The target is the Ribosomal RNA methyltransferase FtsJ domain-containing protein from Clostridiales bacterium.

Target sequence: MTDIVALVKPQFEAGKGNVGKNGIVKDKKMHISILNKVYNYFIDNSLYINDITYSPITGGDGNIEYLIHVRKNKNINFEKNFNDKIKKTTYEAFDSLN

Starting nanobody, numbered sequentially along its chain: QVKLQESGGGLVQPGGSLRLSCASSVPVSSIHLVGWYRQAPGKQRELVAGIFSSGFPFYADSVKGRFTISRDDAKNTVFLQMNSLTTEDTAVYYCNALDRTGGKLLAYWGQGTQVTVSS

Structure prediction before any mutation:
């Protein structure tokens, strides 16, 4: 059974032009876009997100980061609602870590 | 409201072992994610290990093979067994719970326990 926990760091995924003044990605829409890209990356490798959560610690400059649990088997509940789960997790992170 | 109390820190020689405990005011099996984090002087707080409500554990690369996170549901406690300690493991260790309160996933922190690895 293949289980992976990946730490997603949006500041490293966003590209040079999308990083703010102190190296911080503060745009919720950018975080959602990055998490969707990560989701598709795993799909392309026949791996499936089982759960997503925000990291309770920020990166060095205050960047919000995410923990995702990835498995070889699909999580039907996650797959049905993945867009809403990504959005909810992002909003929860920004609400909780401000 | 989740309250966490860490214990088990102390002074230990290199190569030694310690077991940290994180006692929870709510059932640990209901908490979405319980994790251990550490902060050394002058450094940022960093992930050490975590355990999901399903019981699935994960570790930072720097501690894999030396540290084990576990959960005792009857005691409402999460443990961190730390073996083969080095001076690089010296830090304050914090327990964190990500728990769903009122439909929102919220973070709760303990006060920390000091681990010092020194000759």
């Amino acid at each position: 059974m293949t289980d992976i926990v990946a730490l997603v760091k949006p500041q490293f995924e966003a590209g040079k032009g999308n990083v703010g003044k102190n190296g911080i990605v503060k745009d919720k829409k950018m975080h959602i876009s990055i998490l969707n890209k990560v989701y598709n990356y795993f799909i392309d490798n026949s791996l499936y997100i089982n759960d997503i959560t925000y990291s309770p610690i920020t990166g060095g400059d205050g960047n919000i980061e995410y923990l995702i649990h990835v498995r070889k088997n699909k999580n039907i509940n996650f797959e049905k609602n993945f867009n809403d789960k990504i959005k909810k997790t992002t909003y929860e992170a920004f609400d909780s870590l401000n | 409201q989740v309250k966490l109390q860490e214990s088990g820190g102390g002074l230990v020689q290199p190569g030694g072992s310690l077991r940290l405990s994180c006692a929870s005011s709510v059932p640990v099996s209901s908490i979405h994610l319980v994790g251990w984090y550490r902060q050394a002087p002058g450094k940022q707080r960093e992930l050490v290990a975590g355990i999901f409500s399903s019981g699935f554990p994960f570790y930072a690369d720097s501690v894999k093979g030396r540290f084990t996170i576990s959960r005792d549901d009857a005691k409402n406690t999460v443990f961190l067994q730390m073996n083969s300690l080095t001076t690089e493991d010296t830090a304050v260790y914090y327990c964190n719970a990500l728990d769903r309160t009122g439909g929102k996933l919220l973070a709760y922190w303990g006060q920390g326990t000091q681990v010092t690895v020194s000759s």

However plausible, the structures and binding effects described here are predictions, not measurements.

The first variant puts phenylalanine in place of Leu98 in the binder's CDR3, and predicted affinity is lower. The ring meets the same target residues as leucine, Thr53, Tyr54 and Pro56, and binder His32 even gains a hydrogen bond to Thr53. The contacts do not explain the loss, though leucine may fit the space better. The starting design remains the baseline.

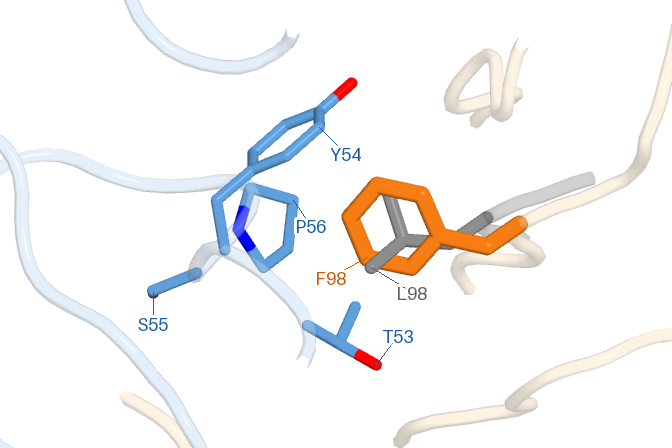
Phenylalanine (orange) in place of binder Leu98 (gray), with target Thr53, Tyr54, Ser55 and Pro56 in blue. In every panel, a dashed line is a polar contact in that particular model; the description keeps to bonds found in a majority of the models.

With tyrosine in place of Asn96, also in the binder's CDR3, predicted affinity is much lower. Asparagine rests against target Pro56, whereas the variant cannot be placed reliably on the target. A large ring may not fit here, but there are no trustworthy new contacts to confirm that.

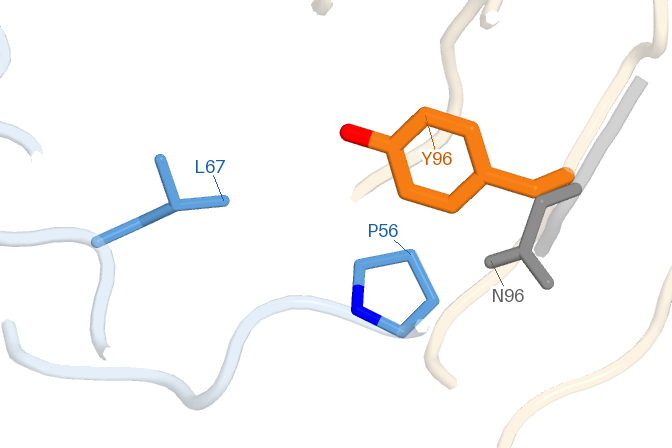
Tyrosine in place of binder Asn96, with target Pro56 and Leu67.

Isoleucine in place of Phe56 in the binder's CDR2 gives higher predicted affinity. Phenylalanine touches target Asp3, Val5 and His69; isoleucine keeps only Asp3, and binder Phe52 also loses touch with His69. A smaller side chain may settle more comfortably here, although the contacts alone do not account for the gain. This variant becomes the baseline.

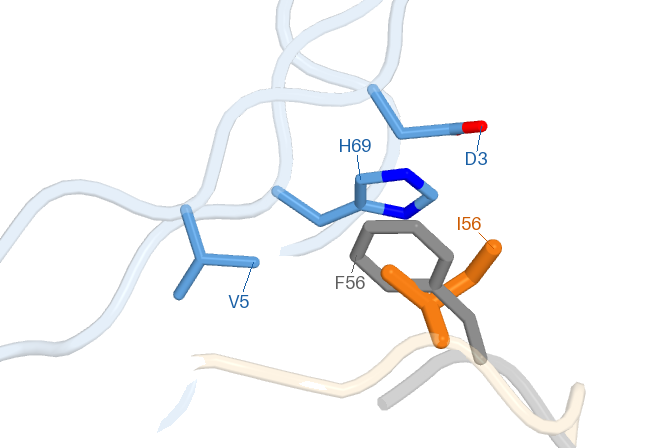
Isoleucine in place of binder Phe56, with target Asp3, Val5 and His69.

Nearby in CDR2, tryptophan in place of Phe58 makes predicted affinity much lower. Phenylalanine lies against target Val5 and Leu67, a nonpolar patch well suited to its ring. The variant yields no dependable model of the complex, so crowding by the larger ring is only a guess.

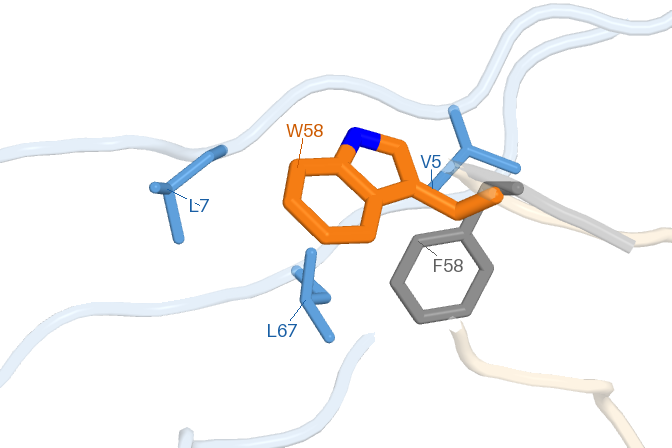
Tryptophan in place of binder Phe58, with target Val5, Leu7 and Leu67.

Histidine in place of Arg100 in CDR3 leaves predicted affinity about the same. Arginine forms a salt bridge with target Glu92 but also sits near the positive charge of target Lys88, while histidine makes no lasting contact. Losing an attraction and a repulsion together may roughly cancel out. The baseline keeps arginine.

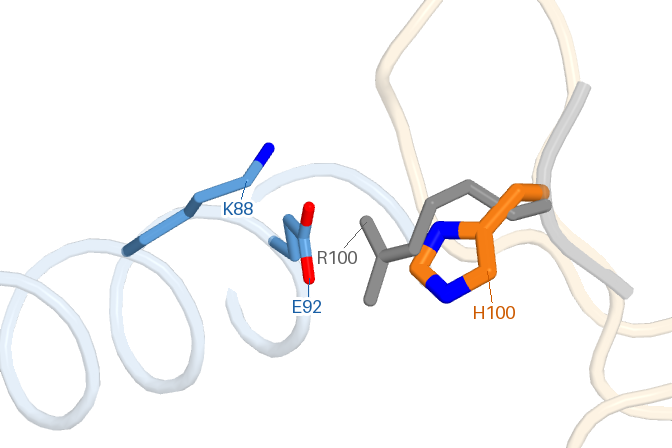
Histidine in place of binder Arg100, with target Lys88 and Glu92.

When the binder carries isoleucine in place of Phe58, predicted affinity is much lower. Isoleucine still touches target Val5 but no longer reaches Leu67, and a new contact between binder Ile56 and target His69 does not compensate. Being hydrophobic is apparently not enough here without the reach or flat shape of phenylalanine.

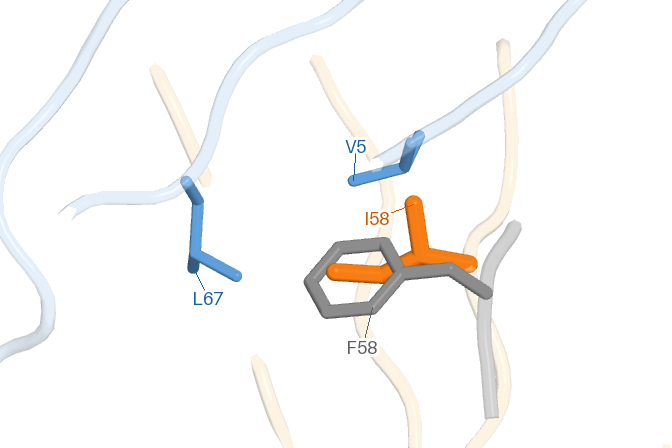
Isoleucine in place of binder Phe58, with target Val5 and Leu67.

Next comes valine in place of the binder's Ile56, with essentially unchanged predicted affinity. Both branched side chains lean on target Asp3, and binder Phe52 regains its contact with target His69. Isoleucine's extra carbon seems to matter little, and Ile56 stays in the baseline.

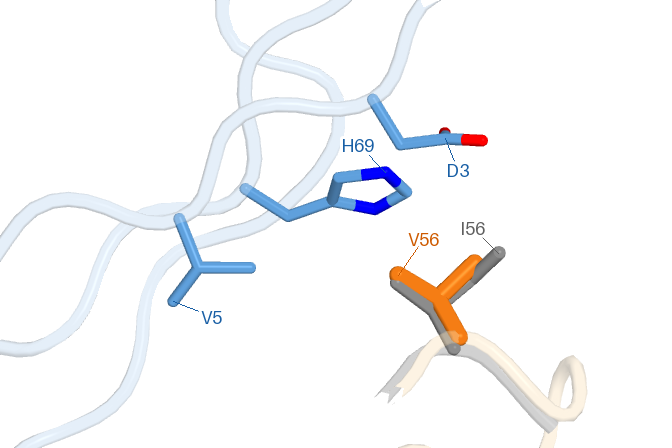
Valine in place of binder Ile56, with target Asp3, Val5 and His69.

With proline in place of Leu106 in CDR3, predicted affinity is higher. Either residue only grazes target Tyr54 and Ser96. Elsewhere, binder Leu105 gains contact with target Glu92 and binder Ile56 with target His69, while binder His32 loses its hydrogen bond to target Asp51. Proline restricts the backbone, so it may help by holding the loop in a useful shape. The substitution joins Ile56 in the baseline.

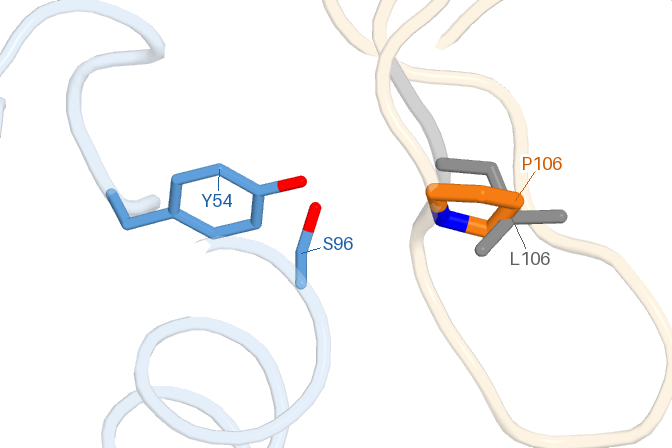
Proline in place of binder Leu106, with target Tyr54 and Ser96.

Tryptophan in place of Phe52 in CDR2 produces little change in predicted affinity. Phenylalanine here touches only target Val5; tryptophan adds Asp51, Ile52, Thr53, Leu67, Ile68 and His69. Binder His32 recovers its hydrogen bond to Asp51, but binder Arg100 and Leu105 both let go of target Glu92. Local gains may be offset by these more distant losses, and phenylalanine is retained.

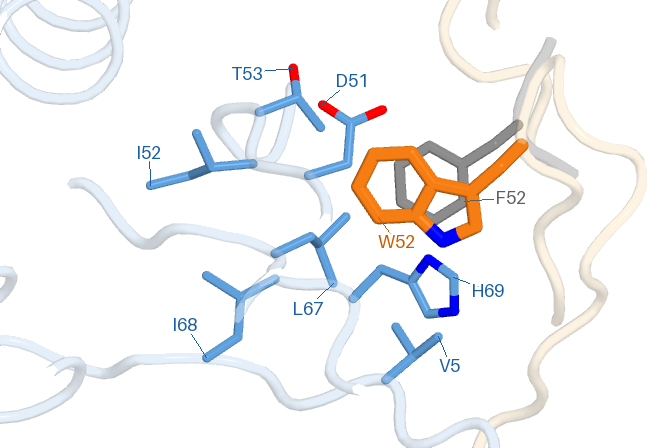
Tryptophan in place of binder Phe52, with target residues including Val5, Asp51, Leu67 and His69.

For proline in place of Ala107 in CDR3, predicted affinity stays about level. Alanine only brushes target Tyr54 and Pro56, whereas proline sits snugly against both. Binder His32 trades contact with target Thr53 for a hydrogen bond to Asp51, and binder Arg100 loses its salt bridge. The rearrangement seems to bring no net benefit and is not carried forward.

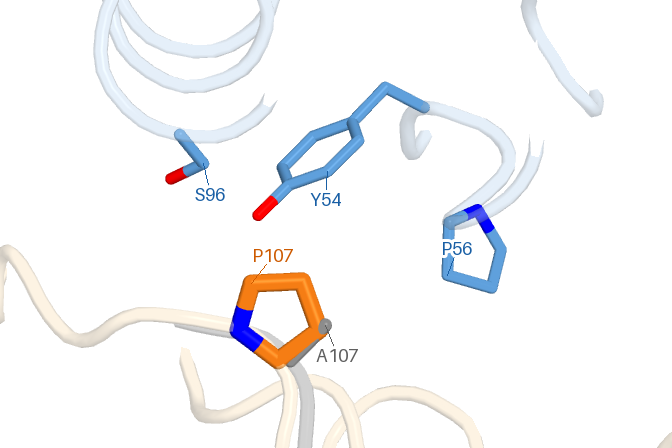
Proline in place of binder Ala107, with target Tyr54, Pro56 and Ser96.

Tyrosine in place of Asp99 in CDR3 leads to higher predicted affinity. Neither residue holds a persistent contact with the target, so the effect is probably indirect. Binder His32 moves from target Thr53 to rest against Asp51 and hydrogen-bond with it, and binder Phe52 also reaches Asp51. Removing a negative charge might ease the approach to this acidic residue. The baseline now includes Tyr99.

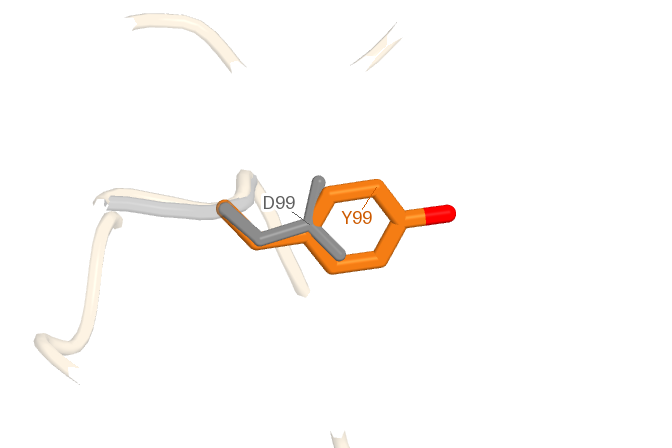
Tyrosine in place of binder Asp99, with no target residue close enough to be drawn.

Putting leucine back in place of the binder's Pro106 makes predicted affinity lower. Contact with target Tyr54 and Ser96 remains marginal, but binder Leu105 leaves target Glu92, and binder His32 and Phe52 no longer press against target Asp51. New contacts between binder Gln44 and target Gly60 do not make up the difference. This supports a loop-shaping role for proline, which stays.

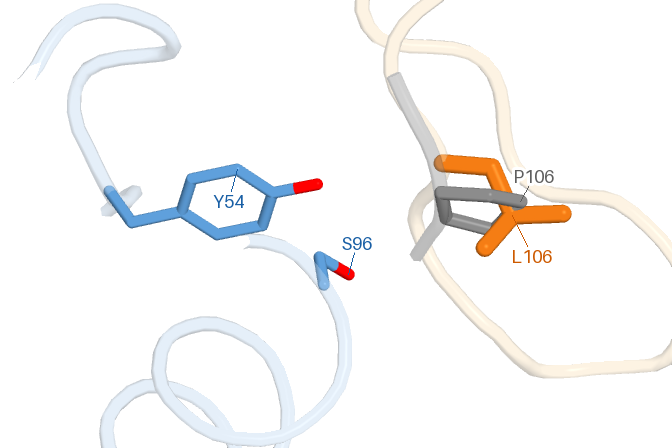
Leucine in place of binder Pro106, with target Tyr54 and Ser96.

A variant with glycine in place of the binder's Phe52 has much lower predicted affinity. The baseline ring spans target Val5, Asp51 and His69, and glycine has no side chain to cover them. Binder His32 also loses Asp51, and binder Leu98 loses target Thr53, suggesting that an aromatic ring here supports its neighbors too.

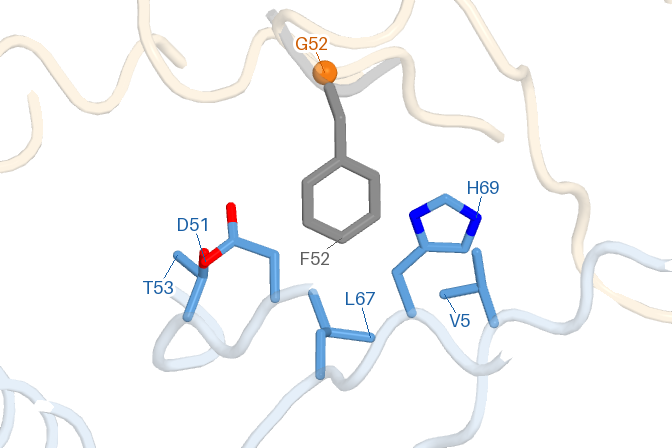
Glycine in place of binder Phe52, with target Val5, Asp51, Thr53, Leu67 and His69.

With tyrosine in place of the binder's Pro106, predicted affinity is lower. Despite its size, tyrosine only skims target Tyr54. The backbone of binder Gly103 gains a hydrogen bond to target Lys88, but packing against target Asp51 and Glu92 is lost, just as with leucine. Backbone restraint again looks more useful than bulk.

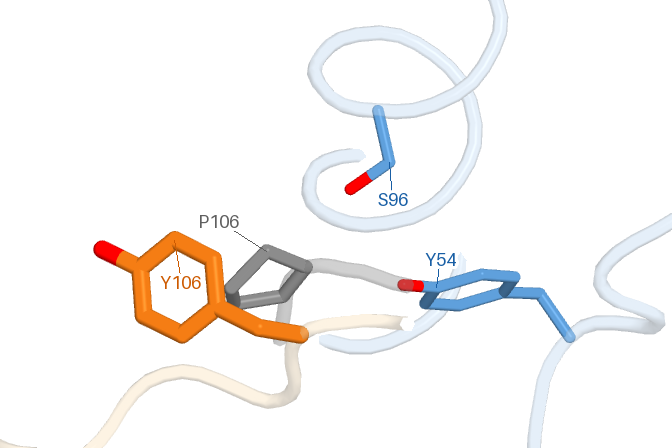
Tyrosine in place of binder Pro106, with target Tyr54 and Ser96.

Glycine in place of the binder's Asn96 results in lower predicted affinity. Asparagine's contact with target Pro56 disappears, and binder His32 shifts from target Asp51 to Thr53. Taken with the tyrosine variant, this suggests that position 96 needs a modest side chain, long enough to reach Pro56 without crowding it.

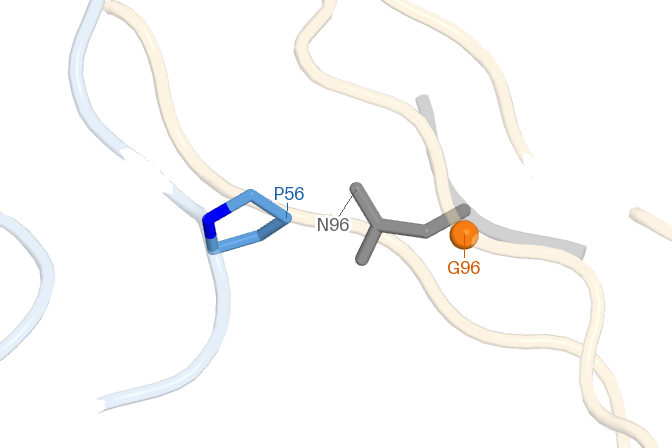
Glycine in place of binder Asn96, with target Pro56.

The next variant has leucine in place of the binder's Phe58, and its predicted affinity is lower. Like isoleucine, leucine keeps target Val5 and misses Leu67; binder His32 also loses its hold on target Asp51. Of the residues tried here, only phenylalanine appears to bridge the nonpolar patch.

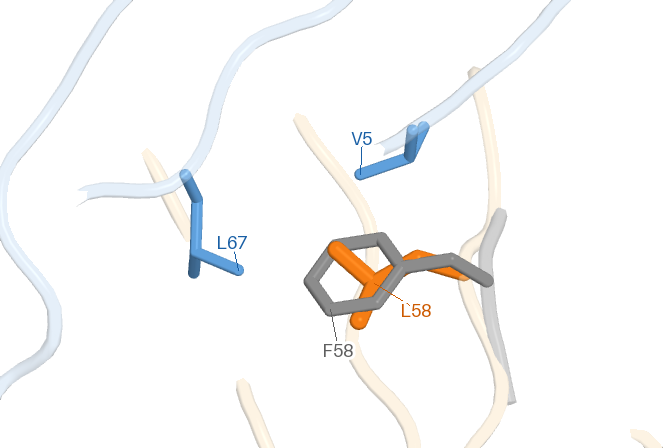
Leucine in place of binder Phe58, with target Val5 and Leu67.

Threonine in place of the binder's Arg100 hardly moves predicted affinity. The short, neutral side chain has no stable target partner, giving up both the salt bridge to target Glu92 and the unfavorable closeness to Lys88. As with histidine, the two effects may balance, and the baseline is unchanged.

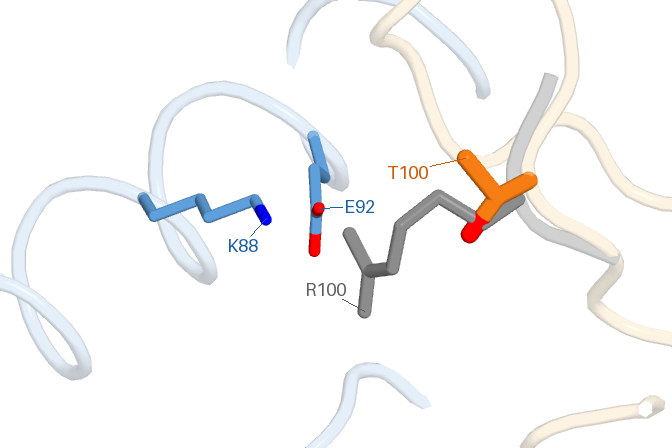
Threonine in place of binder Arg100, with target Lys88 and Glu92.

With isoleucine in place of Leu105 in CDR3, predicted affinity is much lower. The backbone hydrogen bond to target Tyr54 and the contact with Glu92 survive, but the side chain no longer nestles against Tyr54. Binder His32 and Phe52 also stop packing against target Asp51. Isoleucine branches closer to the backbone than leucine, which probably spoils the fit despite their equal size.

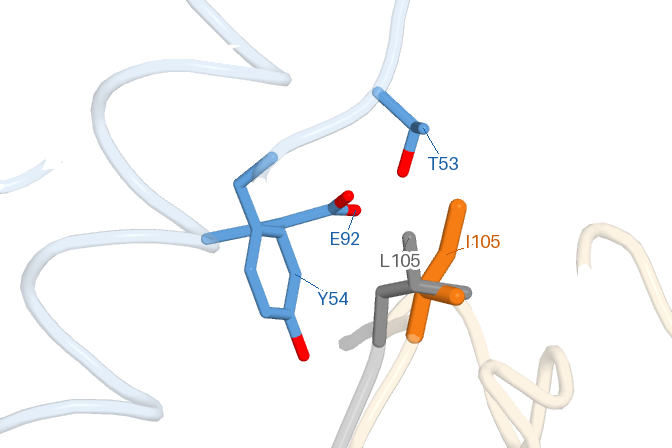
Isoleucine in place of binder Leu105, with target Thr53, Tyr54 and Glu92.

Serine in place of the binder's Leu98 gives much lower predicted affinity. Leucine covers target Thr53, Tyr54 and Pro56, whereas small, polar serine scarcely reaches Pro56. The binder shifts on the target, and its His32 and Phe52 lose target Asp51. Since phenylalanine also fares worse, leucine seems to be a hydrophobic anchor of well-matched size.

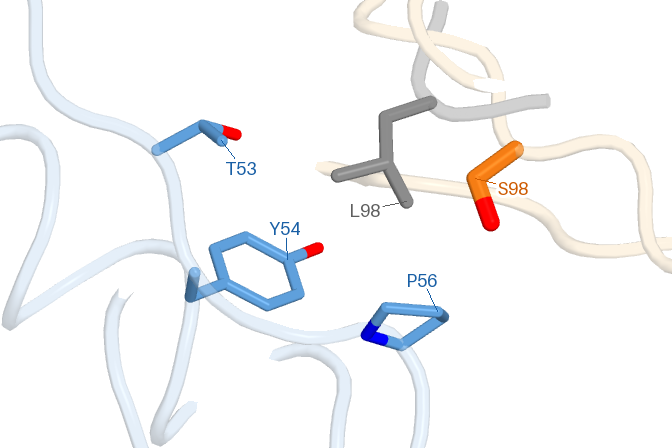
Serine in place of binder Leu98, with target Thr53, Tyr54 and Pro56.

The best design overall carries isoleucine in place of Phe56, tyrosine in place of Asp99 and proline in place of Leu106. Its predicted affinity is much higher than that of the starting nanobody, and its interface is modelled with confidence.

Final sequence: QVKLQESGGGLVQPGGSLRLSCASSVPVSSIHLVGWYRQAPGKQRELVAGIFSSGIPFYADSVKGRFTISRDDAKNTVFLQMNSLTTEDTAVYYCNALYRTGGKLPAYWGQGTQVTVSS

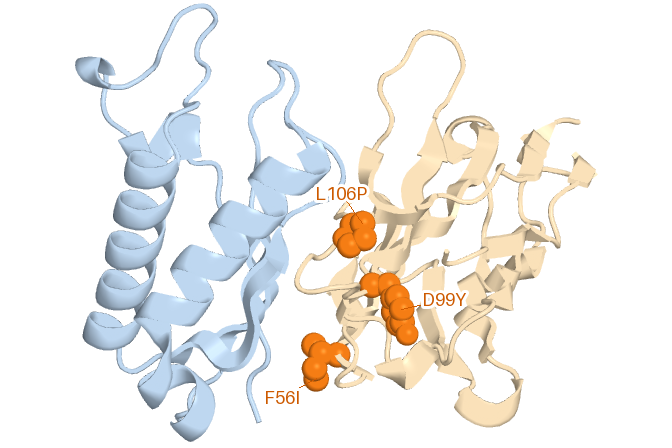
The whole final complex, with the target pale blue, the binder pale orange and the side chains that differ from the start as orange spheres.

Against this target, the predictions favor closely fitted, largely nonpolar contacts on two patches. On the target stretch from Thr53 to Ile57, they favor leucine at binder positions 98 and 105, the latter with a backbone hydrogen bond to target Tyr54, and a modest side chain such as asparagine at 96. Binder framework residues Tyr37, Arg45 and Trp109 also cover this stretch, though no variant tests them. Around target Val5, Asp51, Leu67 and His69, the binder does best with phenylalanine at 58, an aromatic ring at 52 and isoleucine or valine at 56. Binder His32 bonds to Asp51 in the final model, although predicted affinity can rise even when that bond is lost.

Proline at binder position 106 and tyrosine at 99 are favored with little or no direct contact, while position 100 tolerates losing its salt bridge. The predictions argue against enlarging binder residues 58, 96 or 98, shrinking 52, 58, 96 or 98, moving the branch point at 105, or giving up the proline at 106.